The target is a bacterial DUF4258 domain-containing protein.

Target sequence: MNMLGEIRRKILRRKYEFSKHAVDQSIVRDISIAEVEEAISGGGEIIEDYPDDKYGPSCLILGFTNAGRPLHLQCSYPSRTLIKIITLYEPDMDIWADFRIRKQDQRGK

Starting nanobody, numbered sequentially rather than by an antibody scheme: QVQLVETGGGLVQPGGSLRLSCAASGFSSFSGAYGWARQVPGKGLEWVSYIDDLGNTDYQSSVKGRFTISRDNAKSTVYLQMNSLKPEDTAVYYCARGEGPPALSDALRFFDYWGQGTQVTVSS

The two are predicted to dock like this:
């Protein structure tokens, strides 16, 4: 099973936790636990990978709620017993093309 | 036309202070993360500080305790208060905007829009 599949399995089995930062962001941005789980169960897509982050390896997942709301979720690698949701937000369309590619990366590549 | 414009640079003696301003315009909102990076003569671009839309901040170790980043959402402006300046702080300072995880070690990767820079020179 690939990394996204392992993350999805753990999140749907409630084997995950929110960082304090992610809790604060969920409140300010009005993102419910149900919306997080919807975004992952609907498929999800790893759009950026951070294997060498100084706070531990993680990735950025794009998913959509049942209502079609795009979410970005930063999740720890599934090697942890509990997946840590490190941050979350609705992607800023000034920065992201099609919710998944940074607009500046498209110009400079 | 999205734009970030830095002001407030200049010549200052060691131990002095400067306040840099970054006015953001043309974006659909002032939301997102903002930060400062600097180009030191003879070296590459280095991250200095950032502030996210919740007000969380972080700093490069060499400036922590001396520099303070802040934002005024009503004025669409980000500030960098620089105290106890040293000759090693001499650089072109760039304001930047991006979105991404606040805890990542390569903060420059998450800055997508950049200003043109303002020169800070710390010299006797």
């Amino acid at each position: 099973m690939n990394m996204l599949g392992e993350i999805r399995r753990k999140i749907l089995r409630r084997k995950y936790e929110f960082s304090k930062h992610a809790v604060d962001q969920s409140i300010v941005r009005d993102i419910s636990i149900a919306e997080v789980e919807e975004a992952i169960s609907g498929g999800g897509e790893i759009i950026e990978d951070y294997p060498d982050d100084k706070y531990g390896p993680s990735c950025l997942i794009l998913g959509f709620t049942n209502a079609g709301r795009p979410l970005h979720l930063q999740c720890s690698y599934p090697s942890r017993t509990l997946i840590k949701i490190i941050t979350l937000y609705e992607p800023d369309m000034d920065i992201w093309a099609d919710f998944r590619i940074r607009k500046q990366d498209q110009r400079g590549k | 036309q999205v734009q970030l414009v830095e002001t407030g640079g200049g010549l200052v003696q060691p131990g002095g202070s400067l306040r840099l301003s970054c006015a953001a315009s043309g974006f659909s909102s002032f939301s997102g993360a903002y930060g400062w990076a600097r180009q030191v003569p003879g070296k590459g671009l280095e991250w200095v500080s950032y502030i996210d839309d919740l007000g969380n901040t972080d700093y490069q170790s060499s400036v922590k305790g001396r520099f303070t980043i802040s934002r005024d959402n009503a004025k669409s402006t980000v500030y960098l208060q620089m105290n106890s300046l040293k000759p090693e702080d001499t650089a072109v300072y760039y304001c930047a905007r991006g979105e991404g995880p606040p805890a990542l070690s390569d903060a420059l990767r998450f800055f997508d829009y950049w200003g043109q820079g303002t020169q800070v020179t710390v010299s006797s």

Every structure and outcome here is a computed prediction, not a measurement.

Q: True or false: compared with the starting design, D112Y changes predicted binding very little.

A: True. Asp112, in the binder's CDR3 loop, forms a salt bridge with target Arg102. Tyrosine instead rests against target Asp94, Ile95 and Gln106, hydrogen-bonding to Gln106 and the Asp94 backbone. The binder shifts, however, and its Ser28 and Asn56 lose their hydrogen bonds to the target. Gains and losses seem to cancel, and the start remains the working design.

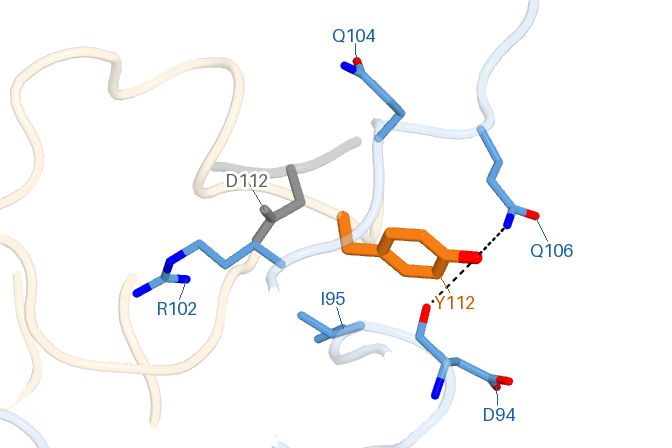
D112Y beside target Asp94, Ile95, Arg102 and Gln106, with the old side chain gray, the new one orange and target residues blue. The close-ups each come from a single predicted structure, whose polar contacts are dashed; only those that persist from model to model count as bonds in the text.

Q: Can you tell me whether D112S damages the modelled interface?

A: No, it likely benefits binding. Serine also gives up the salt bridge, but it hydrogen-bonds to the backbone of target Lys103 and pairs backbone to backbone with target Asp105. Elsewhere, binder Ser31 gains a hydrogen bond to target Asp92, and the backbone of binder Phe110 gains one to target Arg102. A small polar residue may let the chains settle closer together. D112S joins the working design.

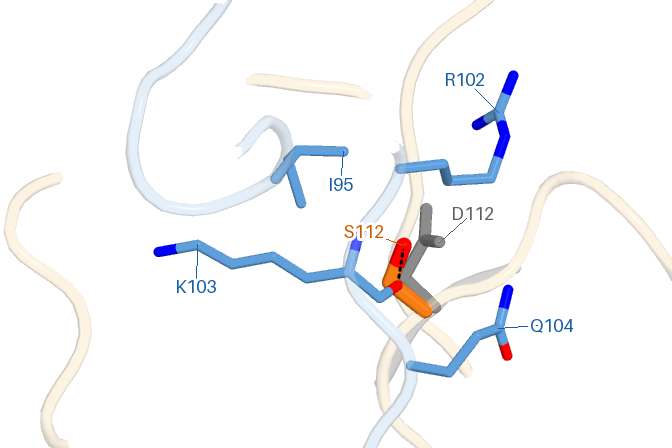
D112S with target Ile95, Arg102, Lys103 and Gln104.

Q: In your opinion, does F110E push predicted affinity up or down?

A: Down, a long way. Phe110 in CDR3 lies against target Tyr50 and Arg102, with its backbone bonded to the latter. With glutamate, the binder cannot be placed reliably, so there are no new contacts to read. Putting a charge where a hydrophobic ring sits is plausibly costly, and the swap is dropped.

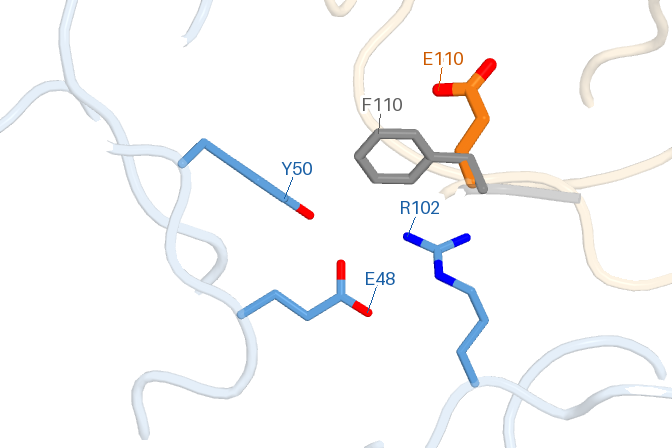
F110E with target Glu48, Tyr50 and Arg102.

Q: After E99Q, is the nanobody predicted to be a worse binder than the working design?

A: No, it is predicted to bind better. Glu99 in CDR3 nestles against target Tyr89 and Ile95 and hydrogen-bonds to Trp96, Arg102 and the Asp92 backbone, but its negative charge sits close to that of Asp92. Glutamine keeps those bonds without the charge. Its amide can also donate hydrogen bonds, and it adds one to the backbone of target Glu90 while touching Pro91. Either effect could explain the gain, and E99Q is carried forward.

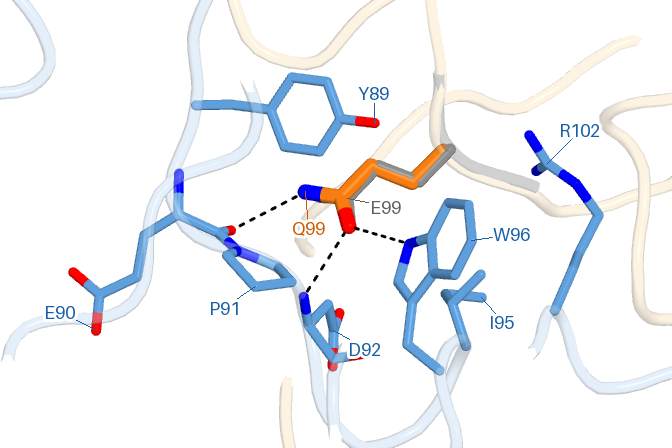
E99Q among target Tyr89, Glu90, Asp92 and Trp96.

Q: Is L54F+L104T a predicted upgrade?

A: No, a downgrade. Leu54 in CDR2 leans on Gln25, Val28 and Arg29 of a target helix, and phenylalanine trades Val28 for His21. In CDR3, Leu104 touches target Asp53, whereas the shorter threonine finds no lasting partner. Either swap could be responsible, and neither is kept.

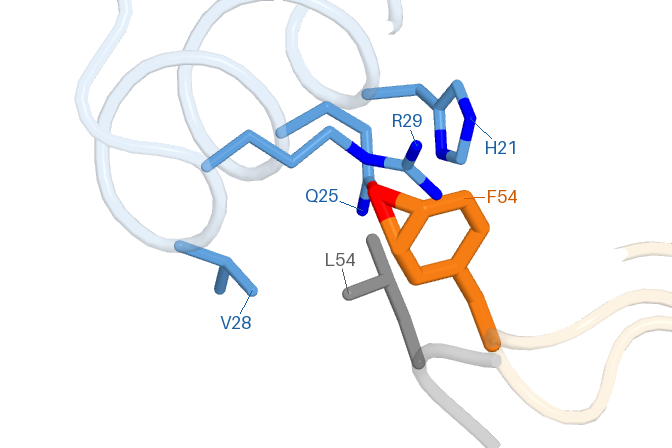
L54F beside target His21, Gln25, Val28 and Arg29.

Q: Would Q99M+S112I be expected to disrupt binding?

A: Yes, predicted binding is badly disrupted. Methionine still fits against target Tyr89 and Ile95 but loses glutamine's hydrogen bonds to Glu90, Asp92 and Trp96. Isoleucine exchanges serine's bonds to target Lys103 and Asp105 for packing against Arg102 and Lys103 and a backbone bond to Gln106. Hydrophobic contact seems a poor substitute for this polar network, though the blame cannot be divided. Both swaps are dropped.

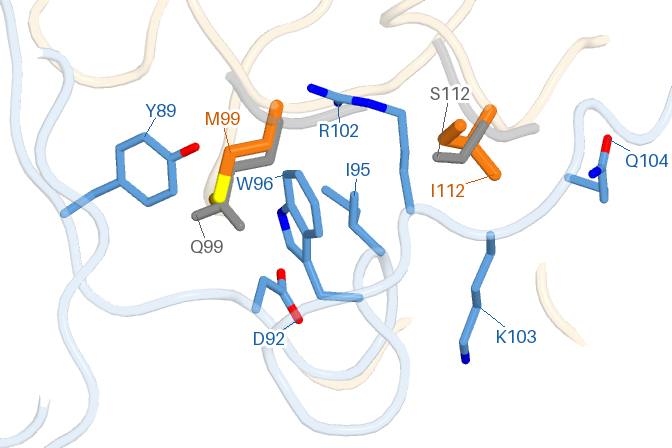
Q99M+S112I with target Tyr89, Asp92, Trp96, Arg102 and Lys103.

Q: True or false: P102T+F110I makes very little difference to predicted binding.

A: False; predicted binding improves greatly. Binder Pro102 has no persistent contact, and threonine there only grazes target His21. Further along CDR3, Phe110 by now holds just its backbone bond to target Arg102, which isoleucine preserves. A salt bridge from binder Asp58 to target Lys54 even disappears. The contacts do not explain the gain, and neither swap can take the credit alone. Both enter the working design.

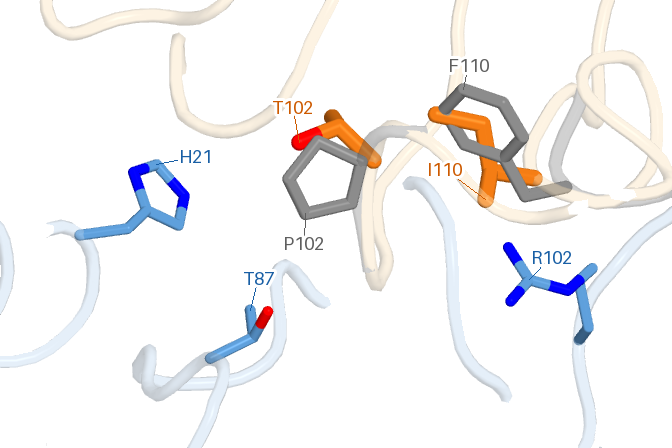
P102T+F110I with target His21, Thr87 and Arg102.

Q: Would you say that S28G+L54F damages the modelled interface?

A: Yes, predicted binding suffers. Ser28 in CDR1 holds target Asp94 through both backbone and side chain, and glycine retains only the backbone bond. Phenylalanine at binder position 54 stays on target Val28 and Arg29 but loses Gln25. Either loss could matter, and the pair is set aside.

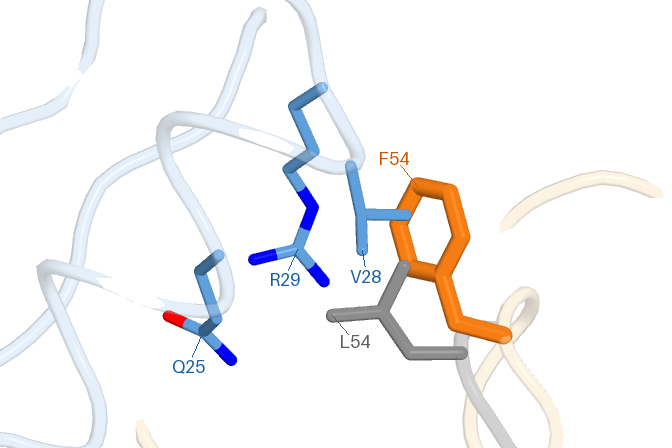
L54F with target Gln25, Val28 and Arg29.

Q: Which way does S29K push computed affinity, up or down?

A: Neither direction, it seems. Ser29 in CDR1 hydrogen-bonds to target Asp92, while lysine merely brushes Asp92 and Asp94. A positive charge near acidic residues looks attractive, but no salt bridge forms, and the serine's bond appears dispensable. The working design keeps Ser29.

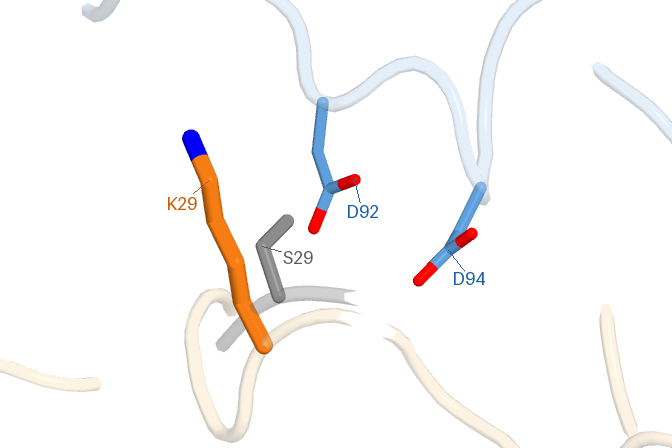
S29K beside target Asp92 and Asp94.

Q: Does R97K make this a worse binder in the predictions?

A: No, it is predicted to bind about the same. Arg97 in CDR3 forms salt bridges with target Asp92 and Asp94. Lysine gives these up and rests on target Ile95, while binder Ser31 loses its bond to Asp92. The contacts suggest a cost that never appears, perhaps because water competes well for these charges. Arg97 stays.

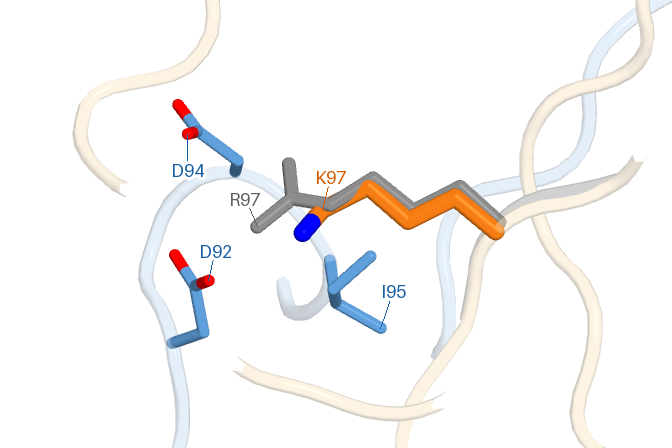
R97K with target Asp92, Asp94 and Ile95.

Q: Is R109G an upgrade in predicted binding?

A: No, a downgrade. Arg109 in CDR3 lies along Tyr50 on a target strand and hydrogen-bonds to the backbone of neighbouring Asp49. Glycine loses both interactions and makes only faint contact with target Arg102. Removing the side chain may also loosen the loop. The swap is not kept.

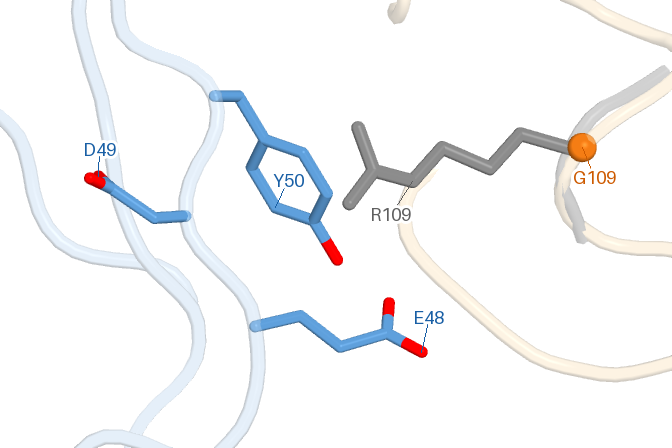
R109G beside target Glu48, Asp49 and Tyr50.

Q: Would L54W disrupt modelled binding?

A: Yes, modelled binding weakens. Tryptophan keeps leucine's contacts with target Val28 and Arg29 but loses Gln25. This swap comes alone, so it suggests more directly than the phenylalanine variants that a bulky ring fits the helix less well. The binder keeps Leu54.

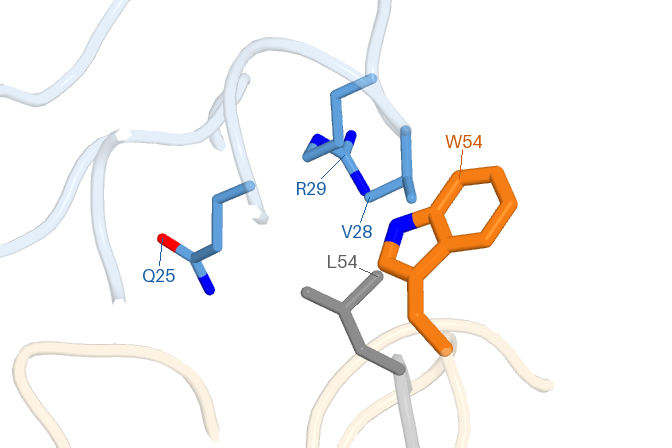
L54W with target Gln25, Val28 and Arg29.

Q: True or false: P101I leaves predicted binding close to that of the working design.

A: False; predicted binding deteriorates sharply. Pro101 in CDR3 sits against Tyr50, Leu60 and Gln74 on the target's strands. Isoleucine leaves that patch for target His21 and Thr87. Proline's compact ring probably both suits the surface and shapes the loop, and it stays.

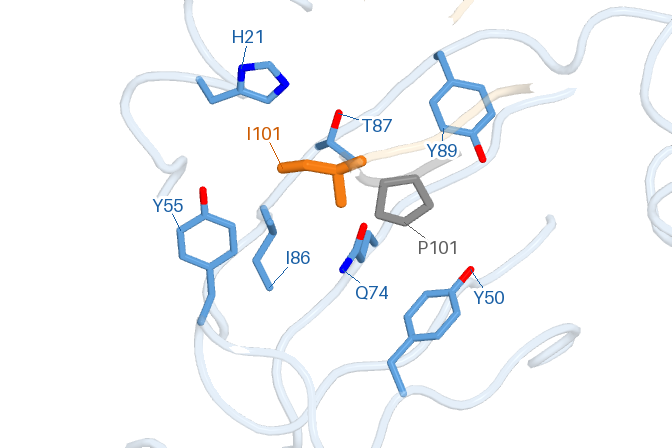
P101I among target His21, Tyr50, Gln74 and Thr87.

Q: Can you tell whether S28T+S112D harms the computed interface?

A: Yes, binding is expected to suffer. Threonine preserves the bonds from binder position 28 to target Asp94 and adds some packing. Aspartate at 112 recovers the salt bridge with target Arg102 but forfeits the bonds to the Lys103 and Asp105 backbones. Given the earlier gain from D112S alone, aspartate is the likelier cause. Neither swap is adopted.

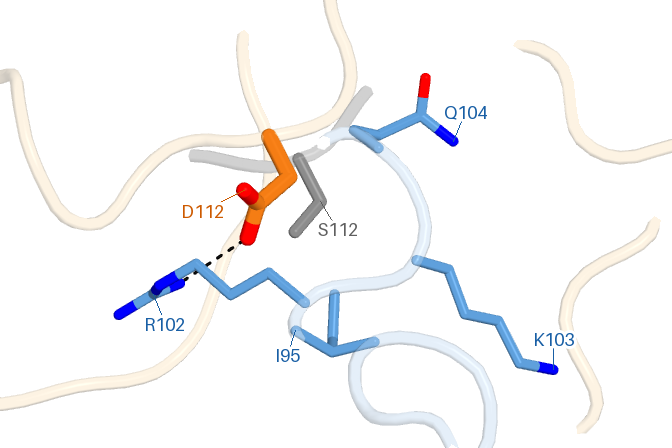
S112D with target Ile95, Arg102, Lys103 and Gln104.

Q: What is your view: does L104Q move predicted affinity up or down?

A: Down. In the working design, Leu104 touches target Tyr50 and Asp53, and glutamine holds on to Tyr50 only. The position appears to prefer a hydrophobic side chain, which would also fit the earlier variant containing L104T. Leucine remains.

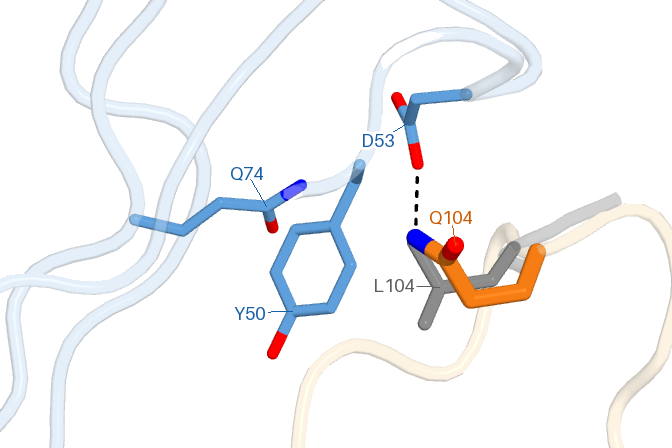
L104Q beside target Tyr50, Asp53 and Gln74.

Q: Is the nanobody expected to bind worse after Q99Y?

A: Yes, it is expected to bind far worse. Binder Gln99 fits against target Tyr89, Pro91 and Ile95 while bonding to the surrounding backbone and Trp96. The tyrosine variant yields no trustworthy arrangement of the complex, so crowding by the ring is only an inference. The swap is discarded.

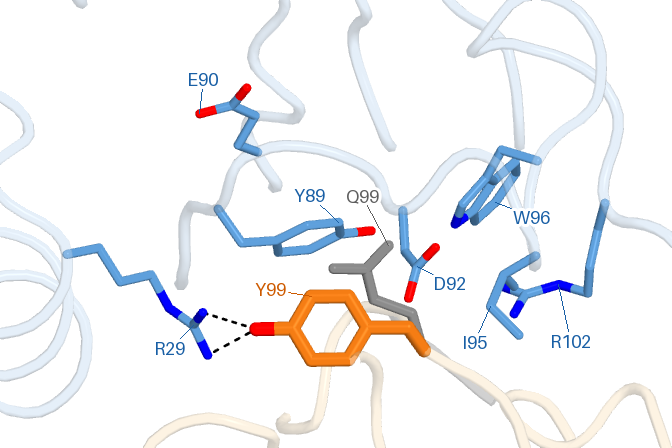
Q99Y with target Tyr89, Asp92, Ile95 and Trp96.

Q: Do the predictions make R109F an upgrade?

A: No, a downgrade. Phenylalanine preserves the packing against target Tyr50 but cannot supply arginine's hydrogen bond to the Asp49 backbone. Taken with R109G, this suggests that packing alone is not enough here. The binder retains Arg109.

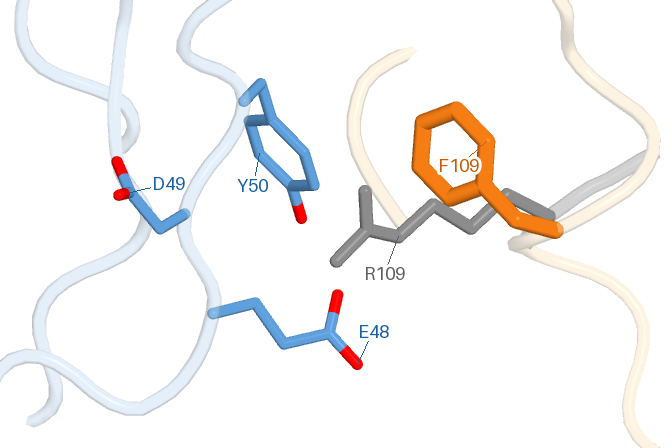
R109F with target Glu48, Asp49 and Tyr50.

Q: Would Q99L disrupt predicted binding to the target?

A: Yes, severely, and no dependable binding geometry emerges. Leucine is near glutamine in size but lacks the amide that suits target Trp96 and the Glu90 and Asp92 backbones. Bulk is therefore probably not the only constraint at this position. Gln99 stays in the binder.

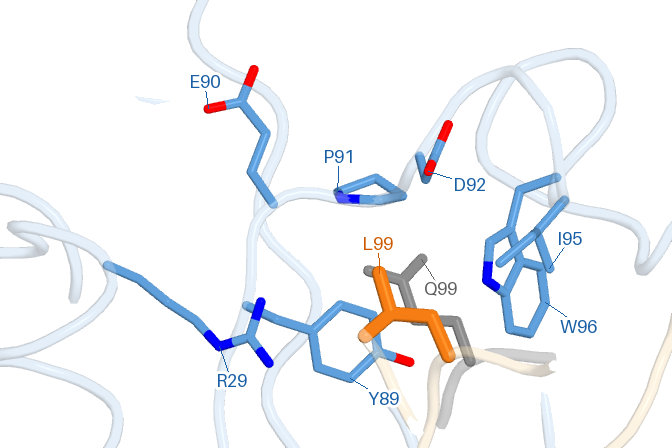
Q99L among target Tyr89, Glu90, Asp92 and Trp96.

Q: True or false: compared with the working design, Q99E+A103S changes predicted binding very little.

A: True. Glutamate loses the contacts with target Glu90 and Pro91 and again brings a like charge near Asp92, but it keeps the other hydrogen bonds. Ala103 in CDR3 rests on target Tyr55, whereas serine skims Tyr55, Gln74 and Ile86. Since E99Q helps on its own, serine may be compensating, or the altered loop may tolerate glutamate better. The contacts do not settle it, and the working design is unchanged.

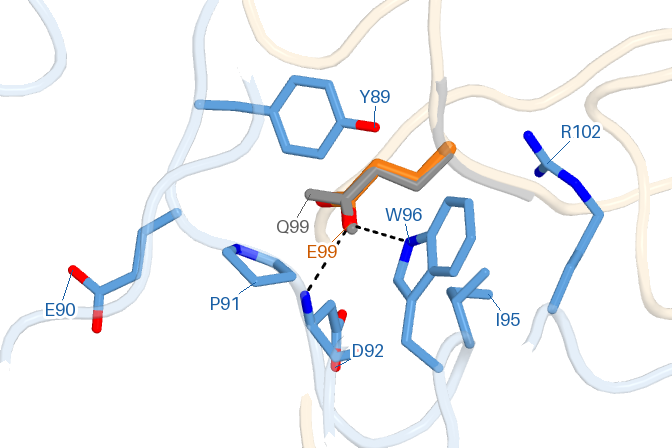
Q99E with target Glu90, Pro91, Asp92 and Trp96.

The best design overall carries E99Q+P102T+F110I+S112 in place of the starting residues, the last from D112S. All lie in CDR3, and the design is predicted to bind far better than the start, with a confidently modelled interface.

Final sequence: QVQLVETGGGLVQPGGSLRLSCAASGFSSFSGAYGWARQVPGKGLEWVSYIDDLGNTDYQSSVKGRFTISRDNAKSTVYLQMNSLKPEDTAVYYCARGQGPTALSDALRIFSYWGQGTQVTVSS

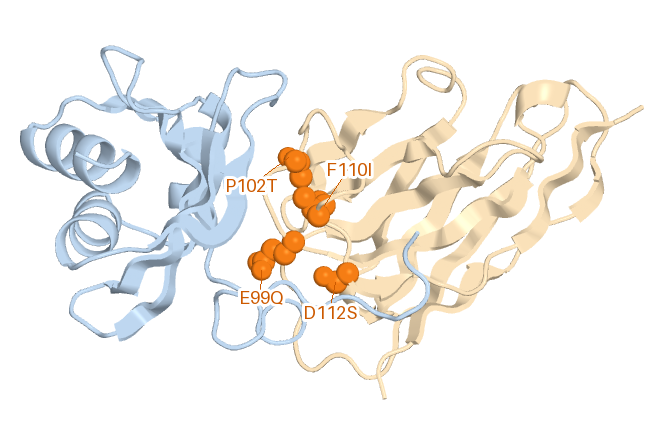
The whole final complex, with the target pale blue, the binder pale orange and the side chains that differ from the start as orange spheres.

What, then, does this target want? The predictions favor a CDR3 that hydrogen-bonds to the target's backbone. That means glutamine at binder position 99 for target Glu90 and Asp92, a small polar serine at 112 for target Lys103 and Asp105, and arginine at 109 for target Asp49. They also favor modest hydrophobic side chains, with binder Pro101 and Leu104 around target Tyr50 and binder Leu54 on the helix. Binder Thr102 and Ile110 are favored as a pair, for reasons the contacts leave open, while positions 29 and 97 each tolerate lysine.

In the binder, the predictions argue most strongly against hydrophobic or aromatic residues at 99, glutamate at 110 and isoleucine in place of Pro101. They also discourage large rings at 54, polar replacements for Leu104, giving up Arg109, and trading the hydrogen bonds of Ser112 for a salt bridge.